Side-chain swaps in an antibody Fv designed against a DsrE family protein

The target was a DsrE family protein with the sequence: MVFAVRHTDVMLKLLGTPHQSDLVTSALRLAQALLDEGAAVQVWACGDATALTCAAFGDSKPVNVAERTVDHPSTGTVIRELLTAYPDRLDWYVCRFCCAERGRSEQISEVVKRPPSQFWQHVRATDKVVAMGVC

The starting Fv, numbered sequentially along each chain, was: VH: QVQLVQSGAEVKKPGASVKVSCKAFGYTFSDSGIHWVRQAPGQGLEWVGWIDPKTGVTNYAQKFQGRVTMTRDTSISTAYMELSRLRSDDTAVYYCARNLNGRLALDIWGQGTMVTVSS VL: DIQMTQSPSSVSASVGDRVTIACRASESVYEDLNWYQQRPGKAPQLLIYAADKLYSGVPSRFSGSGSGTDFTLTINSLQPEDFATYYCQQSVVLPWTFGGGTKLEIK

Here is the predicted structure of the unmutated complex.
Amino acid sequence: MVFAVRHTDVMLKLLGTPHQSDLVTSALRLAQALLDEGAAVQVWACGDATALTCAAFGDSKPVNVAERTVDHPSTGTVIRELLTAYPDRLDWYVCRFCCAERGRSEQISEVVKRPPSQFWQHVRATDKVVAMGVC
Amino acid sequence: QVQLVQSGAEVKKPGASVKVSCKAFGYTFSDSGIHWVRQAPGQGLEWVGWIDPKTGVTNYAQKFQGRVTMTRDTSISTAYMELSRLRSDDTAVYYCARNLNGRLALDIWGQGTMVTVSS
Amino acid sequence: DIQMTQSPSSVSASVGDRVTIACRASESVYEDLNWYQQRPGKAPQLLIYAADKLYSGVPSRFSGSGSGTDFTLTINSLQPEDFATYYCQQSVVLPWTFGGGTKLEIK
């Protein structure tokens, strides 16, 4: 089974809980740094990382509500801003089965739900895979 | 403004070849896949194939395998579809269309190129 | 290949009517289903992607619904410019396949 997936220089494969702010911050900083260098980037969010773009969670940061007293944008807002700023070089994919299993089927419109059986086609479309997750 | 502009209509005899061009404007050509879709007179839409302009990787519908070649020239932001060994049932309007970035849909279509195959 | 079946093949309606067009896939396409409008002599235009997401610039009277194998395009309060042929298309696997079309005619 073959998909029309556009080429990217780097895939960031995200697996982990949204409650681990260091993982999320590192992933978003790396994505920004790659985009600043002119790279084409795709994200594949799996497991609990699918919460980052869940529409039902709104714009609240999933792991640090206390920081709301210091006017910081939520993780979902930052992701939407990146996708809006780099529409030609940033793609965000979320695992369809992980979304269904976790009740997160309502994703923001800027991301694309994909079945995990298609993961190999996304790997074939990218030059490098950087996996980031919780062990 | 984003658009795709195709070459003009072609009249061909059976057994000949045709090469249709599709020039992109208003966006970075290599960032989006180009699909080719045809429509015979009075008929529906039929997918012919796809090319990734960045890498040149292609995929063709089985029906056209061995008769179609899709290429591109990134220096002039142009995709090409060549169909060989033409027969009368290849008479159709041929469209190029851009893959909506990060999505699985065709958002910008060329105006179409009529290819008529007759004796 | 995944076969896409549209019904009805044609429908007559008046300006202001509400029209519903159905699309059925031969196997699950999840939400990877697009809708296109084609006016006579023109290229198709994207209306709806991912089953229910409205493409930029498309009027809100158009809406899509469904998942799996059964999908619906709804046009609320028809306008004169809506008389065209409508196609569904699955994008879950290559080759991408289209429905046979539904021609919407003025009554």
């Amino acid at each position: 089974m073959v998909f029309a997936v556009r080429h990217t220089d780097v895939m960031l494969k995200l697996l982990g809980t949204p409650h681990q702010s260091d993982l999320v911050t590192s992933a978003l900083r790396l994505a920004q740094a790659l985009l600043d260098e002119g790279a084409a980037v795709q994200v594949w969010a799996c497991g609990d990382a699918t919460a980052l773009t869940c529409a039902a969670f709104g714009d609240s940061k999933p792991v640090n509500v206390a920081e709301r007293t210091v006017d910081h944008p939520s993780t979902g807002t930052v992701i939407r801003e990146l996708l809006t700023a780099y529409p030609d070089r940033l793609d965000w994919y979320v695992c369809r089965f992980c979304c269904a299993e976790r009740g997160r089927s309502e994703q923001i419109s800027e991301v694309v739900k994909r079945p995990p059986s298609q993961f190999w086609q996304h790997v074939r479309a990218t030059d490098k895979v950087v996996a980031m997750g919780v062990c | 403004q984003v658009q795709l502009v195709q070459s003009g209509a072609e009249v061909k005899k059976p057994g000949a070849s045709v090469k249709v061009s599709c020039k992109a404007f208003g966006y970075t050509f290599s960032d989006s896949g180009i699909h080719w879709v045809r429509q015979a007179p009075g008929q529906g839409l039929e997918w012919v194939g796809w090319i990734d302009p960045k890498t040149g990787v292609t995929n063709y519908a089985q029906k056209f395998q061995g008769r179609v070649t899709m290429t591109r020239d990134t220096s002039i932001s142009t995709a090409y579809m060549e169909l060989s060994r033409l027969r009368s049932d290849d008479t159709a309007v041929y469209y190029c269309a851009r893959n909506l970035n990060g999505r699985l849909a065709l958002d910008i279509w060329g105006q179409g190129t009529m290819v008529t195959v007759s004796s | 290949d995944i076969q896409m079946t549209q019904s009805p093949s044609s429908v007559s309606a008046s300006v202001g009517d509400r029209v519903t067009i159905a699309c059925r896939a031969s196997e699950s396409v999840y939400e990877d289903l697009n809708w296109y409008q084609q006016r006579p002599g023109k290229a198709p235009q994207l209306l709806i992607y991912a089953a229910d997401k409205l493409y930029s610039g498309v009027p809100s009277r158009f809406s899509g619904s469904g998942s799996g194998t059964d999908f619906t395009l709804t046009i609320n309060s028809l306008q004169p410019e809506d008389f065209a042929t409508y196609y569904c298309q699955q994008s879950v696997v290559l080759p991408w396949t289209f429905g046979g079309g539904t021609k919407l005619e003025i009554k």

All structures and binding outcomes were predicted by computation, and none was tested experimentally.

Swapping heavy aspartate 52 to histidine was computed to be unfavorable relative to the starting Fv, which remained the parent. Heavy Asp52, in CDR-H2, had hydrogen bonded to the backbone of target His7. The mutant could not be placed reliably on the target, but a bulkier ring may have been unable to reproduce the short carboxylate's bond.

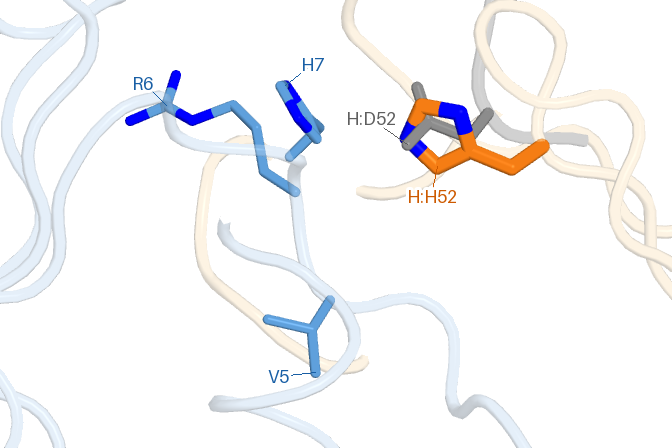
Heavy aspartate 52 to histidine beside target Val5, Arg6 and His7, with the old side chain gray, the new one orange and target residues blue. In every panel, a dashed line is a polar contact in that particular model; the discussion ignores those that don't recur across predictions.

Changing light tyrosine 30 to glutamate decreased predicted affinity. This CDR-L1 tyrosine had rested against target Arg96, and no dependable binding mode emerged without it. Although glutamate can pair with arginine, light Glu31 and Asp32 already did so, suggesting that an aromatic surface was more useful here than another acid.

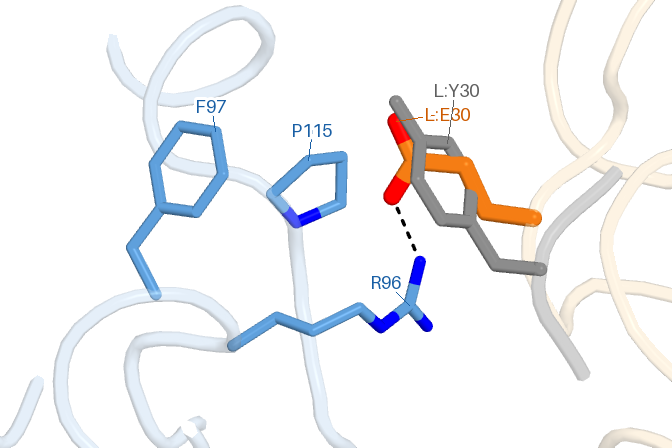
Light tyrosine 30 to glutamate, with target Arg96, Phe97 and Pro115.

A mutant combining heavy aspartate 52 to tyrosine with light glutamate 31 to aspartate ranked lower than the parent. The original residues had made, respectively, the bond to the target His7 backbone and a salt bridge to target Arg96. Enlarging one and shortening the other could have disturbed either contact, but the modelled complex was too uncertain to tell.

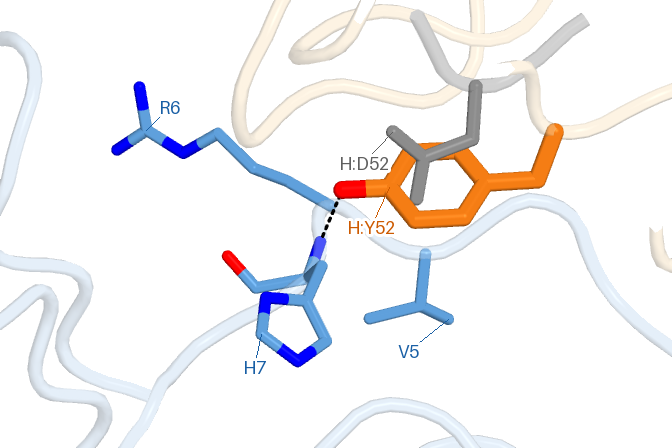
Heavy aspartate 52 to tyrosine, with target Val5, Arg6 and His7.

For heavy aspartate 52 to tyrosine alone, the predicted effect was also negative. Its placement was again uncertain, so the light swap was not needed to unsettle the complex. Like histidine, tyrosine seemed a poor substitute for a small hydrogen-bond acceptor beside the target backbone.

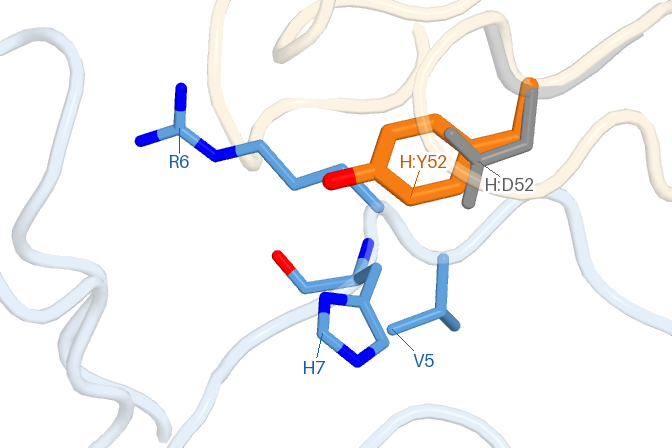
Heavy aspartate 52 to tyrosine, superimposed on the parent's pose, with target Val5, Arg6 and His7.

Changing heavy aspartate 31 to phenylalanine increased predicted affinity, and this mutant became the parent. The CDR-H1 aspartate had lain against target Asp88, bringing like charges together. Phenylalanine kept the backbone hydrogen bond to target Arg6 and contacted target Asp88 and Arg89. Relief of repulsion and broader packing probably outweighed the accompanying loss of contact between heavy Asn101 and target Arg6.

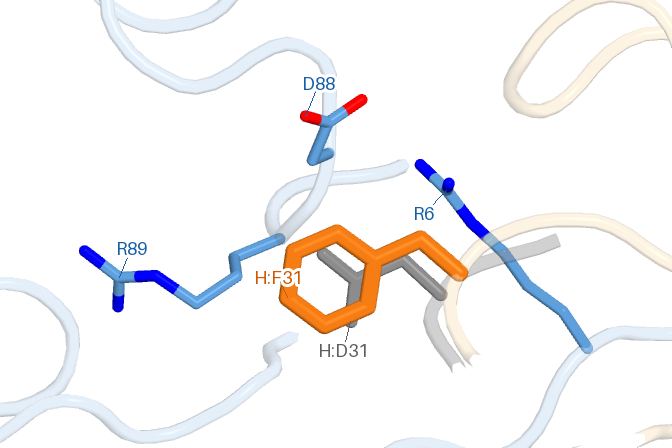
Heavy aspartate 31 to phenylalanine, with target Arg6, Asp88 and Arg89.

Heavy aspartate 52 to threonine, together with light leucine 94 to isoleucine, was expected to give a weaker binder. Threonine only grazed target His7, without the hydrogen bond. In CDR-L3, isoleucine stayed against target Val2, added a backbone bond to it, and exchanged target Phe3 for Ala4. Other packing appeared along target Phe3 to Val5, but heavy Asn101 lost its bond to target Asp88, and light Asp32 its salt bridge to target Arg96. The polar losses may have dominated, though neither swap was isolated.

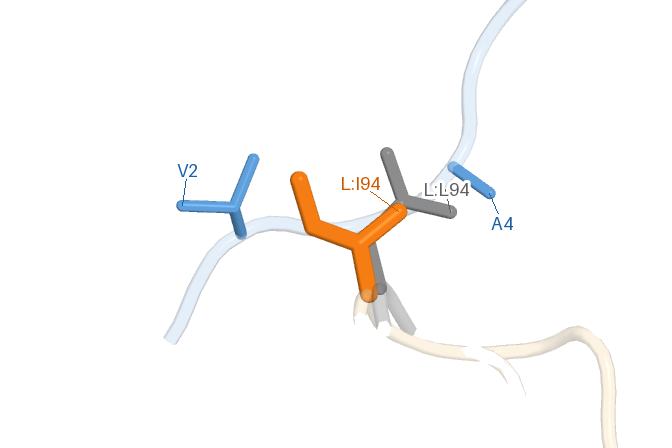
Light leucine 94 to isoleucine near target Val2 and Ala4, with the parent superimposed on the mutant's pose.

With heavy phenylalanine 31 to glycine and light tyrosine 30 to arginine, predicted affinity decreased sharply. The parent's phenylalanine had covered target Asp88 and Arg89, and its tyrosine target Arg96 and Pro115. The mutant yielded no trustworthy complex. Removing both rings and putting a positive charge near target Arg96 were plausible causes that could not be separated.

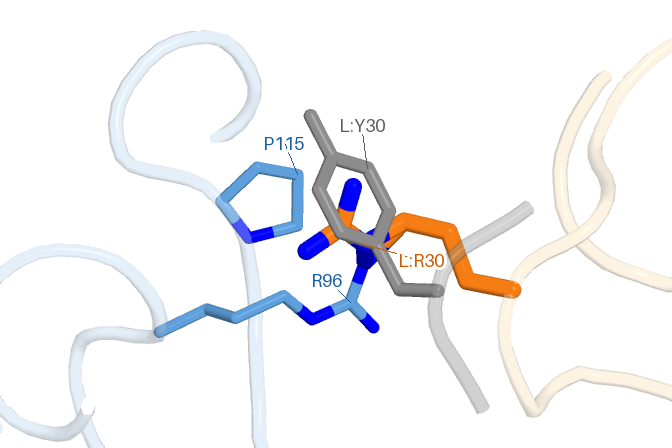
Light tyrosine 30 to arginine, with target Arg96 and Pro115.

Pairing light tyrosine 30 to threonine with light glutamate 31 to glutamine was computed to be unfavorable. In the parent, the tyrosine lay against target Arg96 and Pro115, while the glutamate formed salt bridges with target Arg96 and Lys113. New contacts could not be assigned with confidence, but threonine offers less surface and neutral glutamine cannot form salt bridges, so either might have contributed.

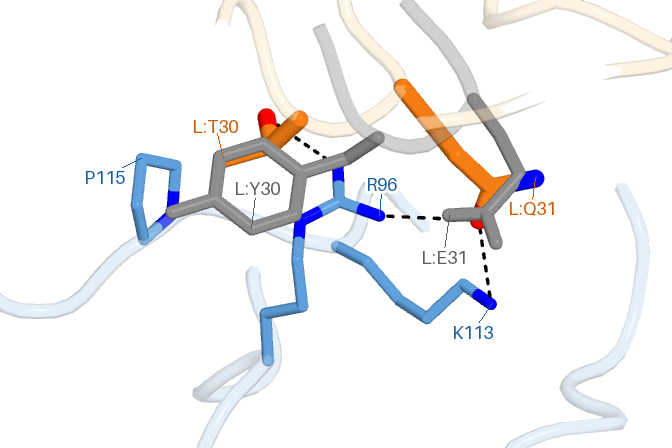
Light tyrosine 30 to threonine and light glutamate 31 to glutamine, with target Arg96, Lys113 and Pro115.

In CDR-H3, heavy glycine 102 to tyrosine with heavy arginine 103 to glutamine had a negative predicted effect. The arginine had hydrogen bonded to the backbone of target Ser109, Glu110 and Val111, whereas glutamine merely brushed this stretch. Tyrosine leaned on target Glu110 in place of glycine's marginal contacts, apparently too little to compensate. The bond from heavy Asn101 to target Asp88 also disappeared.

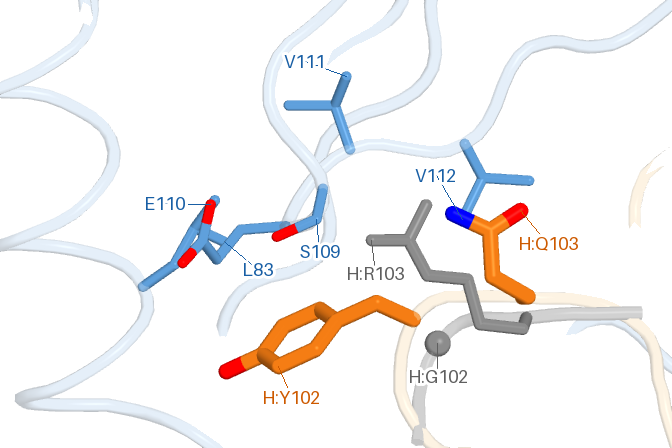
Heavy glycine 102 to tyrosine and heavy arginine 103 to glutamine near target Ser109 to Val112, with the parent superimposed on the mutant's pose.

Swapping heavy phenylalanine 31 to tyrosine left predicted affinity about the same, and phenylalanine was retained. Both residues made the backbone bond to target Arg6 and lay against target Asp88 and Arg89, so the hydroxyl appeared to add little.

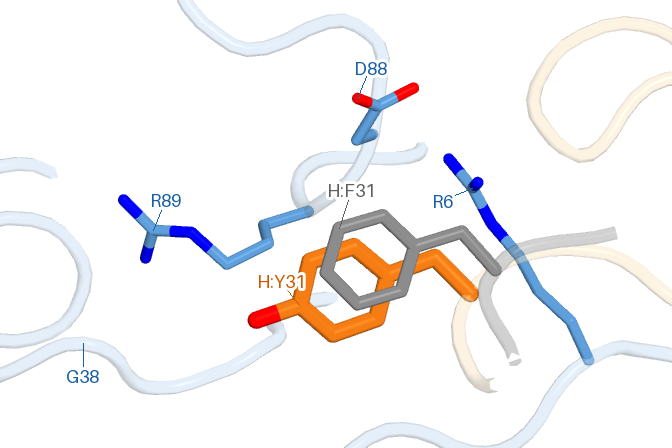
Heavy phenylalanine 31 to tyrosine, with target Arg6, Gly38, Asp88 and Arg89.

The mutant carrying light lysine 53 to tyrosine ranked about level with the parent and was not kept. This CDR-L2 lysine had no consistent partner in the parent. Tyrosine reached target Ser109, but that contact seemed to be worth little.

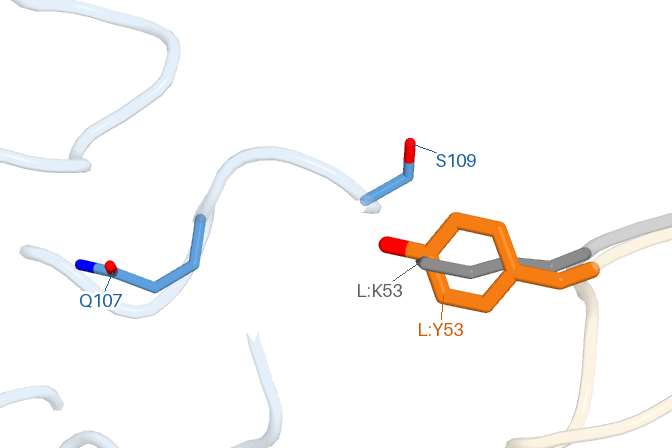
Light lysine 53 to tyrosine, with target Gln107 and Ser109.

Heavy tryptophan 50 to tyrosine, in CDR-H2, was computed to be neutral, and tryptophan stayed. Either ring sat against target Ala4, suggesting that the smaller one sufficed. A new hydrogen bond from heavy Asn99 to the target Ala4 backbone brought no evident net benefit.

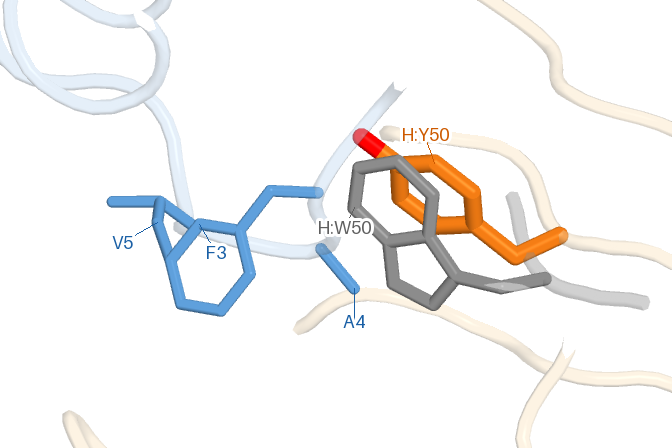
Heavy tryptophan 50 to tyrosine, with target Phe3, Ala4 and Val5.

For heavy asparagine 101 to histidine, the predicted effect was negligible, and the parent was unchanged. The CDR-H3 asparagine had hydrogen bonded to target Asp88, while histidine only skimmed target Pro87 and Asp91. That bond therefore appeared dispensable.

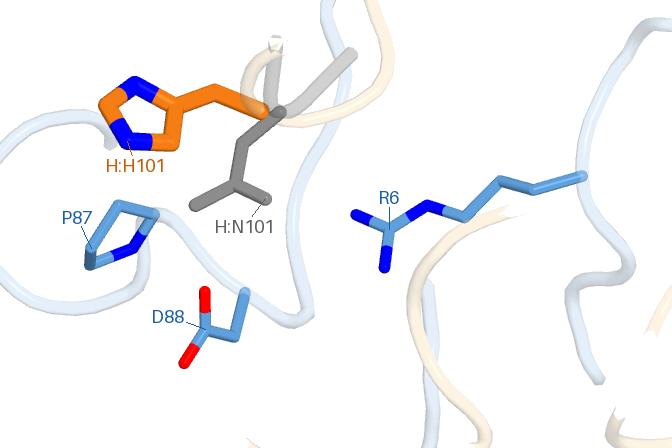
Heavy asparagine 101 to histidine, with target Arg6, Pro87 and Asp88.

Light leucine 94 to tyrosine was expected to give a much weaker binder. Leucine had nestled against target Val2 and Phe3, and the mutant found no convincing orientation. The space beside the target's N-terminus may have been too tight for a long, rigid ring.

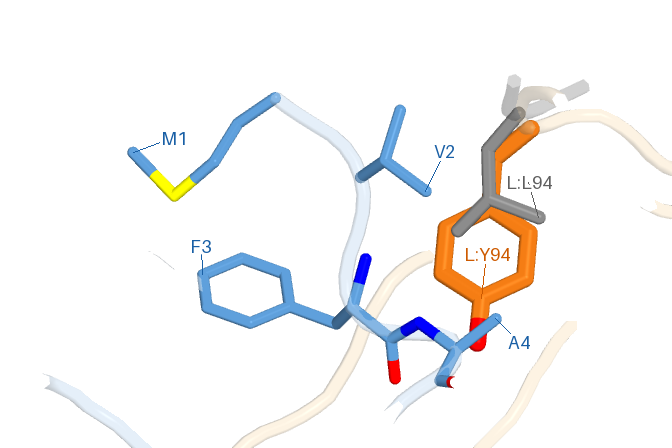
Light leucine 94 to tyrosine, with target Met1, Val2, Phe3 and Ala4.

With heavy glycine 102 to proline and light valine 92 to tyrosine, predicted affinity increased sharply, and both swaps entered the parent. Each original residue had made only glancing contact. Proline now fitted against target Asp91, Tyr93 and Val112, and the CDR-L3 tyrosine against target Phe3 and Pro115. Neighboring binder residues gained packing on target Phe3, Ala4 and Arg6, although heavy Asn101 lost its bond to target Asp88 and heavy Arg103 released target Glu110. Filling two loosely occupied sites, perhaps with stiffening of CDR-H3 by proline, could explain the gain, but each swap's share was unknown.

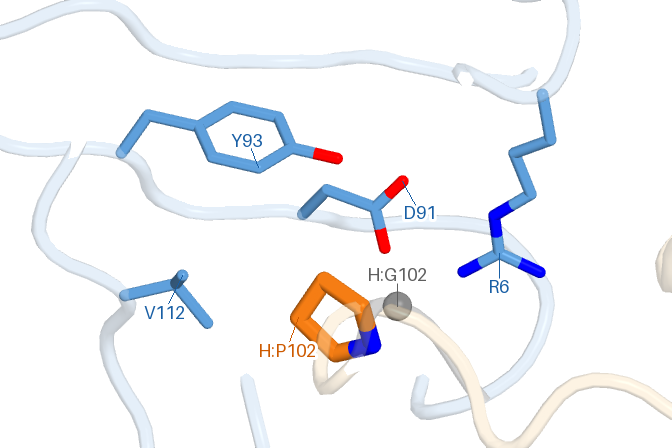
Heavy glycine 102 to proline, with target Arg6, Asp91, Tyr93 and Val112.

Swapping heavy leucine 104 to asparagine was computed to be favorable, and the mutant became the parent. The CDR-H3 leucine had touched target Ala4 and Arg114; asparagine instead hydrogen bonded to the target Ala4 backbone. A short amide that satisfied a backbone polar group presumably suited this site better than nonpolar bulk.

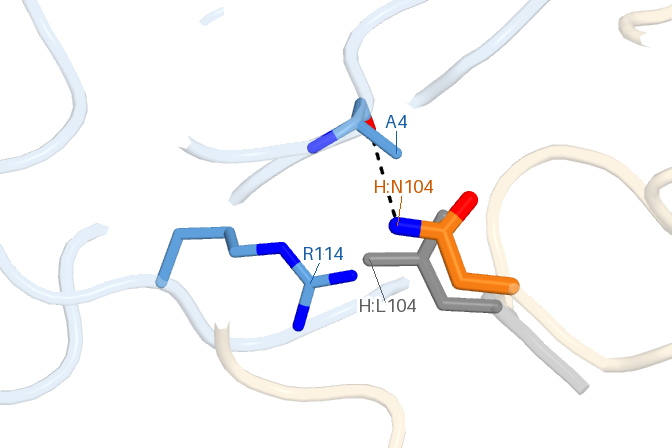
Heavy leucine 104 to asparagine, with target Ala4 and Arg114.

Changing heavy serine 30 to isoleucine made no appreciable difference to predicted affinity, and serine was retained. Neither residue consistently reached the target from this CDR-H1 position. A salt bridge appeared between heavy Lys54 and target Asp9 without lifting the ranking.

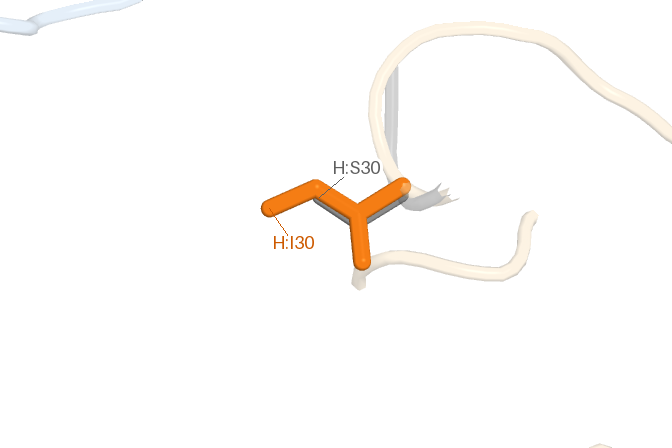
Heavy serine 30 to isoleucine, with no target residue near enough to be drawn.

The best design overall carried heavy Phe31, Pro102 and Asn104 with light Tyr92. It ranked far higher than the starting Fv, and its interface was predicted with confidence. Its sequence was: VH: QVQLVQSGAEVKKPGASVKVSCKAFGYTFSFSGIHWVRQAPGQGLEWVGWIDPKTGVTNYAQKFQGRVTMTRDTSISTAYMELSRLRSDDTAVYYCARNLNPRNALDIWGQGTMVTVSS VL: DIQMTQSPSSVSASVGDRVTIACRASESVYEDLNWYQQRPGKAPQLLIYAADKLYSGVPSRFSGSGSGTDFTLTINSLQPEDFATYYCQQSYVLPWTFGGGTKLEIK

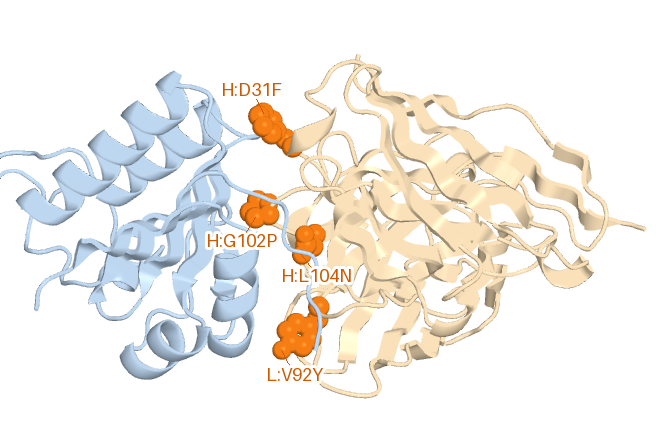
The whole final complex, with the target pale blue, the binder pale orange and side chains that differ from the start as orange spheres.

Along the target's N-terminal segment, the predictions favored short polar side chains that bonded to the backbone: heavy Asp52 at target His7 and heavy Asn104 at target Ala4. Light Leu94 supplied aliphatic packing and a backbone bond at target Val2. Elsewhere they favored an uncharged aromatic residue at heavy 31 against target Asp88 and Arg89, and the combination of heavy Pro102 against target Asp91, Tyr93 and Val112 with light Tyr92 against target Phe3. The target's basic patch was met by light Tyr30 and Glu31 at Arg96 and light Asp32 at Arg114, while heavy Arg103 bonded to the backbone of target Ser109 and Val111. Light Glu31 and heavy Arg103 were varied only in double mutants, and light Asp32 not at all, so their importance was less certain.

The predictions disfavored an acid at heavy 31 beside target Asp88, rings at heavy 52, tyrosine at light 94, and every mutant that removed the ring at light 30. They were indifferent to the swaps tried at heavy 30, 50 and 101 and at light 53.